# Mutating a minibinder against UniProt A7UA95

The target was the protein with UniProt accession A7UA95, or possibly one domain of it.

Target sequence: ASLSLLSISDLVPDLQFIFFWMSNAIEILYFIQQKSPAYMQTIELMDDKAGSKESLLSATISANEEAMTILEEVIMYTFQQCVYYITKTLYVVLPGLLDCNPFGTEPSSEQCRRAAGVCVCAVCVMPEAVRRVVSVFQTTSDLLQQYQVHSEIQSQMFAYLFFFTNVSLFNQLIDKGPARGWFQRSRVLQIQASVKILLDWAKGAGHNHLAQKFFAKFCSTVTILASPPQQLSQMSWKALCAEHPSLKPVQLHRILTQYQLMAELGPLPIWQPSSEDEAYIYRTVDLLESFENH

Starting binder sequence: SKVRITIEVEGPPEVAEILALVIRWLAEEAGAEEVEVRVEDGRVTITITGLSEEMAKYLLELIKRLAEKYGVKVTYEIEEL

The predicted pose of the binder on its target:
């Protein structure tokens, strides 16, 4: 009841007001920073005369600094409000990426076949679960452009959205994956294909670098799980750590354990943790990620 | 539809006056038709005319948060035009 299953489009009217006020505060802050002497005279018109020129100048400088602090608070609050509403929607739609089949067949597959005598089903339809996630990212991008939000703020917002996506998907995979069958190879390949669609969106939108940085842990996990047994069994613990630096030792150890169960492999000596990491593979407090960002 | 908001800020004069300045700037940037600020003996009154009701309600939410952070008391009225 408190968390709606509404699509991001149902939240757009509320988000528009929040983006509007955030953008206004940013513009005012920029104006004060760039034109301080002229803008300081405007501030003086609000108050009784303070006395000497030194006293008036000191009061004006203090007022300007305090006004900028208040505007920064408005920007921070509105940014947090945007992120709150966007991530509530994202939290609801993200689990579908773990259960959908991006290779599925549909009645439109038959129609595509008839048109050319060749099946082109993989190019015809984005899975609904993936479309819902991409829609959240695309709607956010559209709103940021509509209100001409400064590029640094846009980057911070997408960085957080990729971070949130990373934590949500990683935690659910690790926590629920054994019971849900998500470590089965055919399932992992489907998840990998679904993630690629989101990553292609990020690249086309100019956010590839943010996705690479903040979505790395889940992507590394899927890459390992999707690797053929012949290839993965030849990679040492040290090589895996080097290839996947986003994974903590306890996380890599758990992923390899699930891989061994899925592939019906016994313990492999090559996957023994380095002596440096051995103390860390049992730190269960580090297994799941926190949504709190530092 | 358009509204008029009357906001009363009570608190330390320096804080109340700076907050009123920021509120005026936000309202003017948002396209308010008229913004009036009055300062009388420890009380600052801000009257904003011409914002939509939804814009005005969100602005009031921002003002309430700022009031809590900066230790001033805010009361307000909304009139439909």

All structures and effects on binding were predicted by computation, and none was measured.

## 1. L21E+E54L

Binder Leu21, on helix 1, had no lasting target contact, while Glu54, on helix 2, rested against target Phe17. With L21E+E54L, predicted affinity fell sharply, so the starting design was kept. The candidate could not be placed reliably on the target, leaving no contacts to explain the loss.

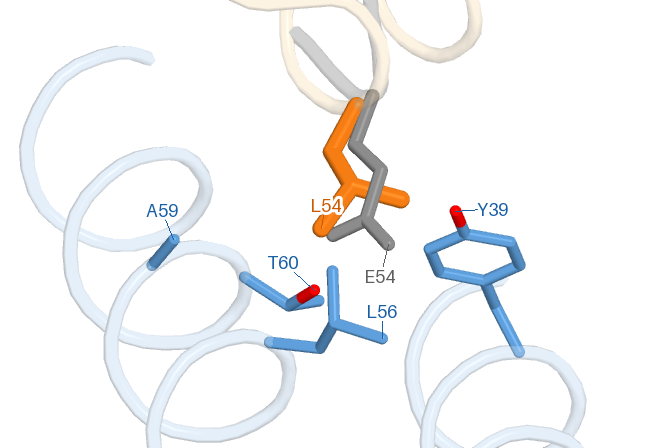
E54L near target Tyr39, Leu56 and Thr60, with the old binder overlaid on the new pose (old side chain gray, new orange, target residues blue). Only one of the repeated predictions is pictured each time, with dashes for its possible hydrogen bonds; some don't hold up in repeat predictions, and the text doesn't count them.

## 2. I18L+L21E

L21E was next paired with a mutation of binder Ile18, which touched target Ala63, Glu66 and Ala67. The model suggested that I18L+L21E greatly hindered recognition of the target, and the pair was dropped. No dependable binding mode emerged. Leucine is chemically close to isoleucine, so the added charge seemed the likelier cause.

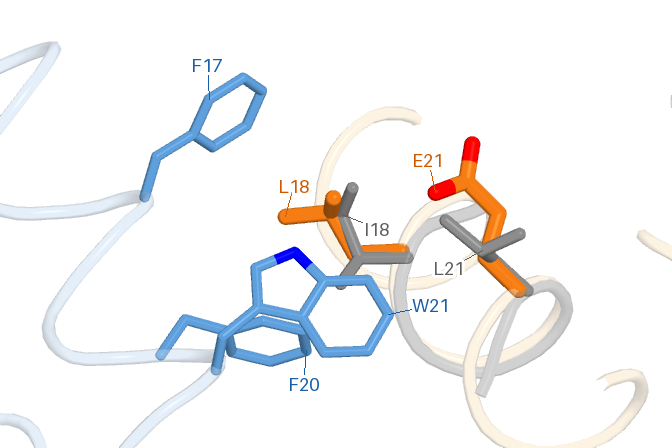
I18L+L21E with target Phe17, Phe20 and Trp21, the old binder overlaid on the new pose.

## 3. L21E+M55F

Here L21E accompanied a mutation of binder Met55, whose flexible side chain lay against target Phe17 and Phe20. The predicted consequence was much weaker binding, and the starting design stayed. The complex was too uncertain to show whether phenylalanine could fit among those rings.

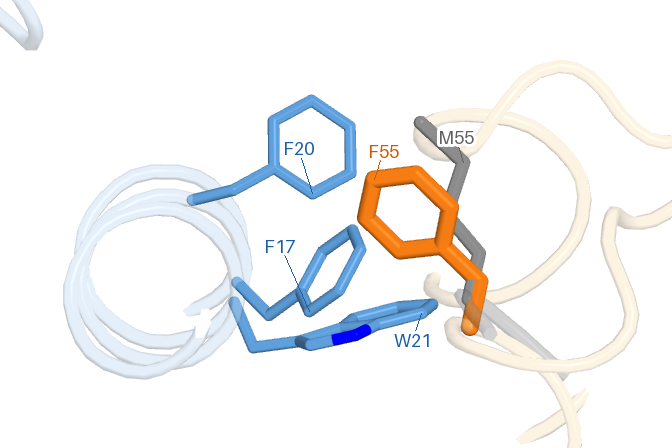
M55F with target Phe17, Phe20 and Trp21.

## 4. L21E+W25F

This candidate combined L21E with a smaller ring at binder Trp25, which contacted target Ile28, Ile32, Tyr39 and Ala67. L21E+W25F was computed to be highly unfavorable for binding and was discarded. Again the binder's placement was unresolved. Every candidate so far shared L21E, suggesting that a negative charge there disturbed helix 1 or its docking, although it was never tried alone.

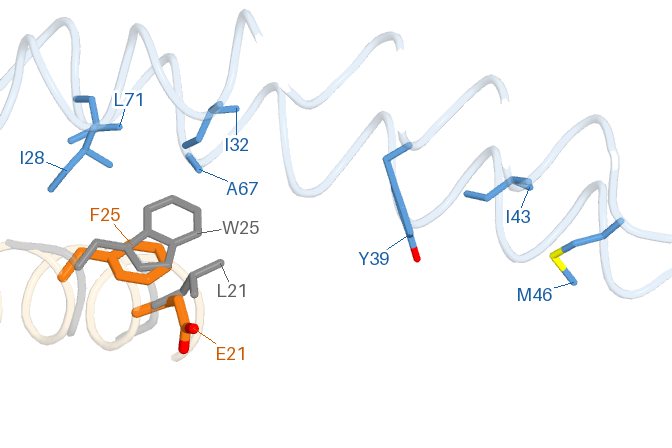
L21E+W25F with target Ile28, Ile32, Tyr39 and Ala67.

## 5. E61K+R65Y

On binder helix 2, Glu61 hydrogen-bonded to target Tyr77, while Arg65 leaned on that ring and formed a salt bridge with target Glu73. Applied to this binder, E61K+R65Y was predicted to be strongly beneficial for binding, and the candidate became the best design so far.

Binder Lys61 now hydrogen-bonded to target Gln81, and binder Tyr65 hydrogen-bonded to target Glu73 while still meeting Tyr77. These polar partners may have been better matched, though neither mutation could be credited separately. The gain came despite binder Glu29 approaching the similarly charged target Glu27.

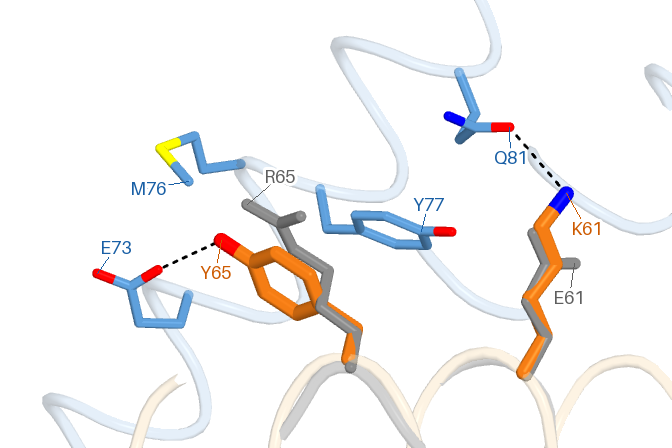
E61K+R65Y with target Glu73, Tyr77 and Gln81.

## 6. I18L+W25L+L26W+E29N+Y58L

Binder Ile18 touched target Glu66, Ala67 and Ile70. Binder Trp25, Leu26 and Glu29 clustered around target Ile28, and binder Tyr58 met target Ile18 and Trp21. With all five replaced, expected affinity dropped steeply, and none of the mutations was retained.

The model gave no trustworthy complex. Removing large rings at binder positions 25 and 58 while adding one at 26 may have spoiled the hydrophobic fit.

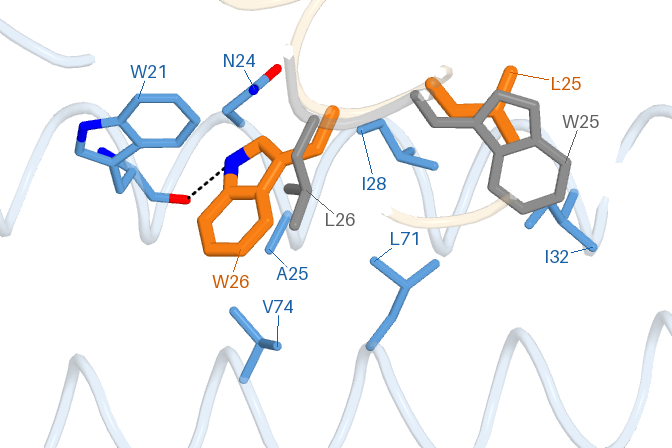
W25L+L26W with target Trp21, Ala25, Ile28 and Ile32.

## 7. L21Q+E54R+K61T+L62I+L81K

Binder Glu54 touched target Phe17, binder Lys61 hydrogen-bonded to target Gln81, and binder Leu62 sat against target Trp21, Val74 and Tyr77. Binder Leu21 and Leu81 had no consistent target partners. The model suggested that these mutations slightly enhanced recognition, and all were carried forward.

Binder Ile62 kept the leucine's contacts and added target Thr78. Binder Thr61 lay against target Tyr77 instead of bonding to Gln81, and binder Arg54 stayed on target Phe17. Binder Gln21 and Lys81 remained without steady contacts. Elsewhere, backbone hydrogen bonds linked binder Leu26 with target Asn24 and binder Met55 with target Trp21, which binder Leu51 also touched. Binder Glu29 no longer sat close to target Glu27.

A subtly closer fit may explain the small gain. The tolerance of glutamine at position 21 also supported the idea that glutamate's charge had caused the earlier trouble.

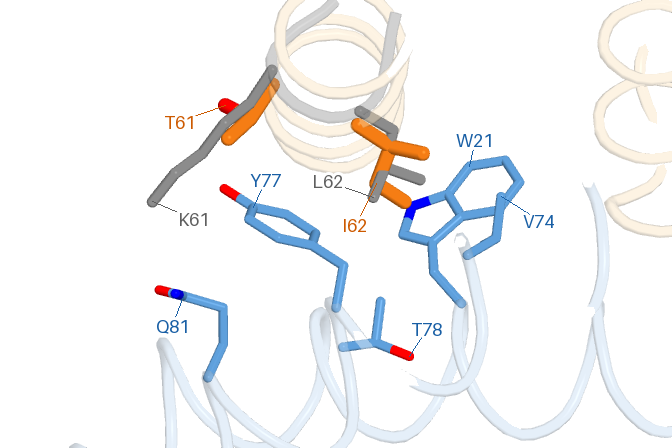
K61T+L62I with target Trp21, Val74, Tyr77 and Thr78.

## 8. W25Y+Y58G+T61V

Binder Trp25 covered target Ile28, Ile32, Ala67 and Leu71. Binder Tyr58 hydrogen-bonded to target Asp14 and also touched Phe17 and Ile18, while binder Thr61 met target Tyr77. The computed consequence was far poorer binding, so the best design so far was unchanged.

No reliable arrangement was found. Glycine removes the whole side chain and tends to destabilize helices, making Y58G a plausible but unproven cause.

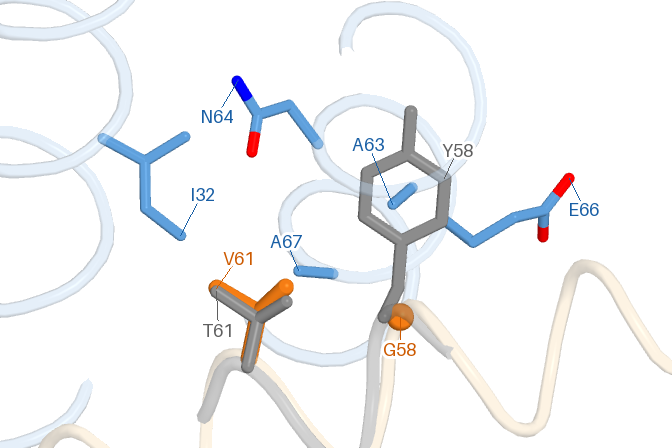
Y58G+T61V with target Ile32, Ala63 and Ala67, the old binder overlaid on the new pose.

## 9. V22F+I62H+L66M

Binder Val22 nestled against target Ala67, Ile70 and Leu71. Binder Ile62 contacted target Trp21, Val74, Tyr77 and Thr78, and binder Leu66 met target Ile70 and Val74. V22F+I62H+L66M was modelled as very unfavorable for binding and was set aside.

Its contacts could not be established. Phenylalanine may have crowded a site suited to valine, and polar histidine may have matched its largely hydrophobic surroundings poorly.

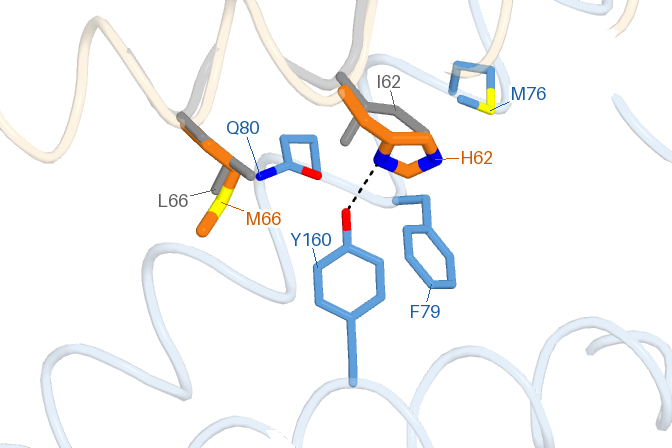
I62H+L66M with target Met76, Phe79 and Gln80, the old binder overlaid on the new pose.

## 10. E53K+T61M+K81L

Binder Thr61 touched target Tyr77, whereas binder Glu53 and Lys81 made no persistent target contact. In this binder, E53K+T61M+K81L was predicted to benefit binding, giving a new best design so far.

Binder Met61 remained against target Tyr77, and binder Lys53 and the restored Leu81 gained no partners. Methionine's longer nonpolar chain may have covered the ring better, but the unchanged contacts did not settle the cause, and the altered charges could also have mattered.

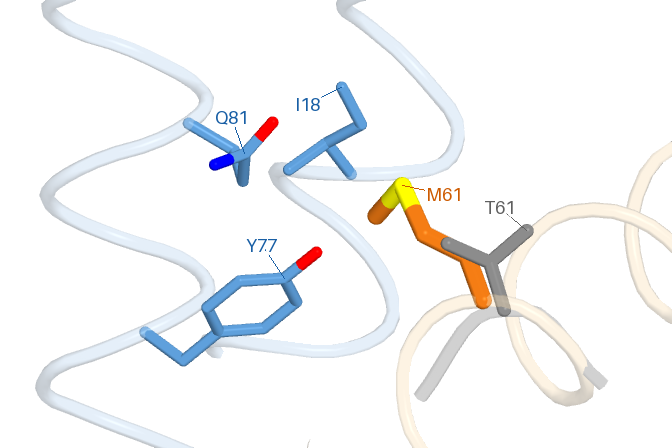
T61M with target Ile18, Tyr77 and Gln81.

## 11. K69N

Binder Lys69 formed a salt bridge with target Glu73. With K69N, predicted affinity stayed about the same, and lysine was kept.

Binder Asn69 and Tyr70 both hydrogen-bonded to target Glu73, while binder Tyr65 lost its bond to it. The salt bridge thus appeared replaceable by neutral hydrogen-bond donors.

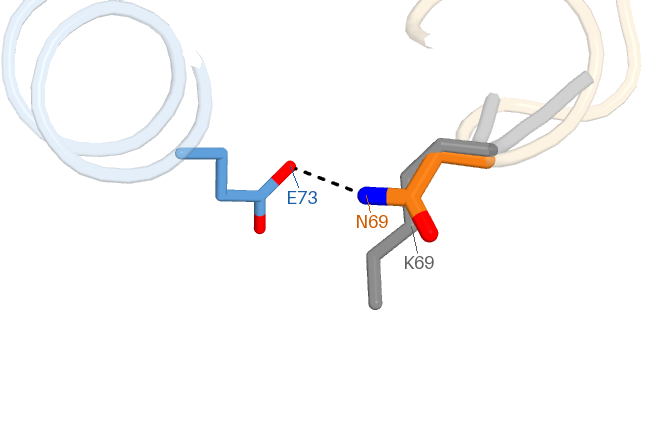
K69N with target Glu73.

## 12. V15I+L19I+M61R

Binder Val15 had no regular target contact, binder Leu19 rested on target Ile70, and binder Met61 on target Tyr77. The model suggested that V15I+L19I+M61R left recognition essentially unaffected, and it was not adopted.

Binder Ile15 and Ile19 only grazed target Ile70, while binder Arg61 hydrogen-bonded to target Tyr85. That bond may have offset the reduced packing.

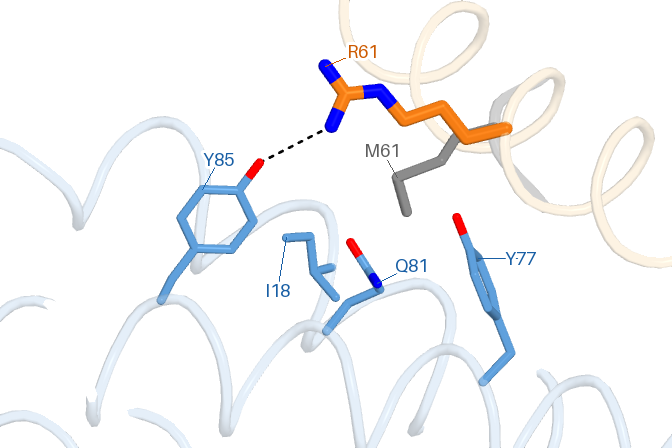
M61R with target Tyr77, Gln81 and Tyr85.

## 13. Y65N

Binder Tyr65 hydrogen-bonded to target Glu73 and lay against Tyr77. The predicted consequence of Y65N was that binding roughly held, and tyrosine stayed.

Binder Asn65 preserved both interactions, suggesting that an aromatic ring was unnecessary there. Binder Leu66 gained contact with target Glu73, while binder Met61 lost contact with target Tyr77.

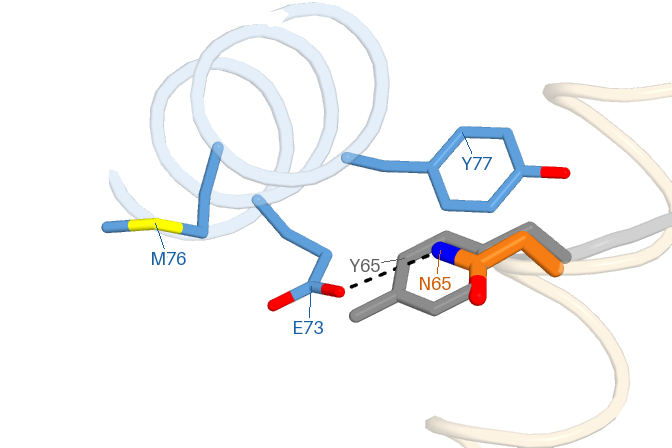
Y65N with target Glu73, Met76 and Tyr77.

## 14. L19I+M61K+I63L

Binder Leu19 and Met61 contacted target Ile70 and Tyr77, respectively, and binder Ile63 had no stable target partner. L19I+M61K+I63L was predicted to be unfavorable for binding and was rejected.

Binder Ile19 and Lys61 merely brushed those partners, Leu63 gained none, and binder Tyr58 lost its packing against target Asp14. Unlike in candidate 12, no new hydrogen bond accompanied the looser packing, which may explain the decline, although I63L could also have shifted the binder's fold.

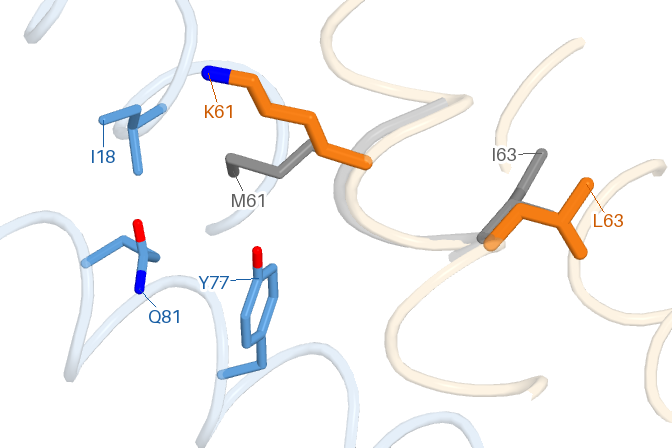
M61K+I63L with target Ile18, Tyr77 and Gln81.

## The final design

Candidate 10 was the best overall, with far better predicted binding than the start. Building on candidates 5 and 7, it carried L21Q+E53K+E54R+E61M+L62I+R65Y.

Final binder sequence: SKVRITIEVEGPPEVAEILAQVIRWLAEEAGAEEVEVRVEDGRVTITITGLSKRMAKYLLMIIKYLAEKYGVKVTYEIEEL

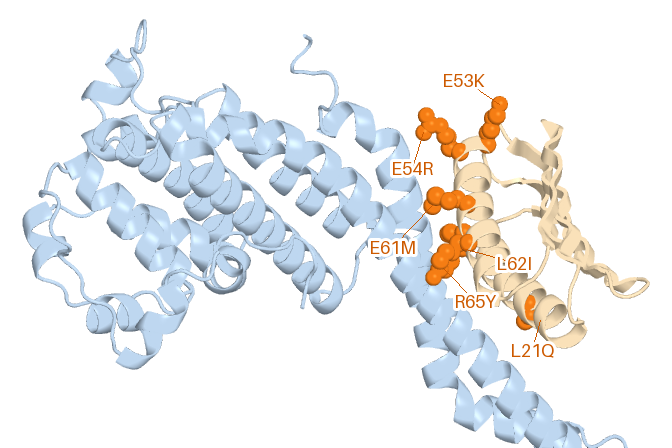
The final complex, with the target pale blue, the binder pale orange and side chains that differ from the start as orange spheres.

## What this target wants from a binder

The predictions favored a hydrophobic face spanning both binder helices. On helix 1, aliphatic Ile18, Leu19 and Val22 gathered around target Ile70, while bulky Trp25 and Leu26 covered target Ile28. On helix 2, Met55, Leu59 and Ile62 met target Trp21, Leu66 met target Val74, and Tyr58 offered a ring to target Phe17 and a hydrogen bond to Asp14. The evidence for these positions came from contacts and combined mutations, so their individual importance remained uncertain.

The polar edge was more forgiving. Near target Glu73, the predictions accepted different hydrogen-bond donors at binder positions 65 and 69. Binder position 61 did well with methionine against target Tyr77, and comparably with arginine reaching target Tyr85 in one combination.

The predictions disfavored every candidate with glutamate at binder position 21, even though that position had no steady target contact. They also disfavored combinations that shrank binder Trp25 and Tyr58, or that put bulk at position 22 together with polarity at 62.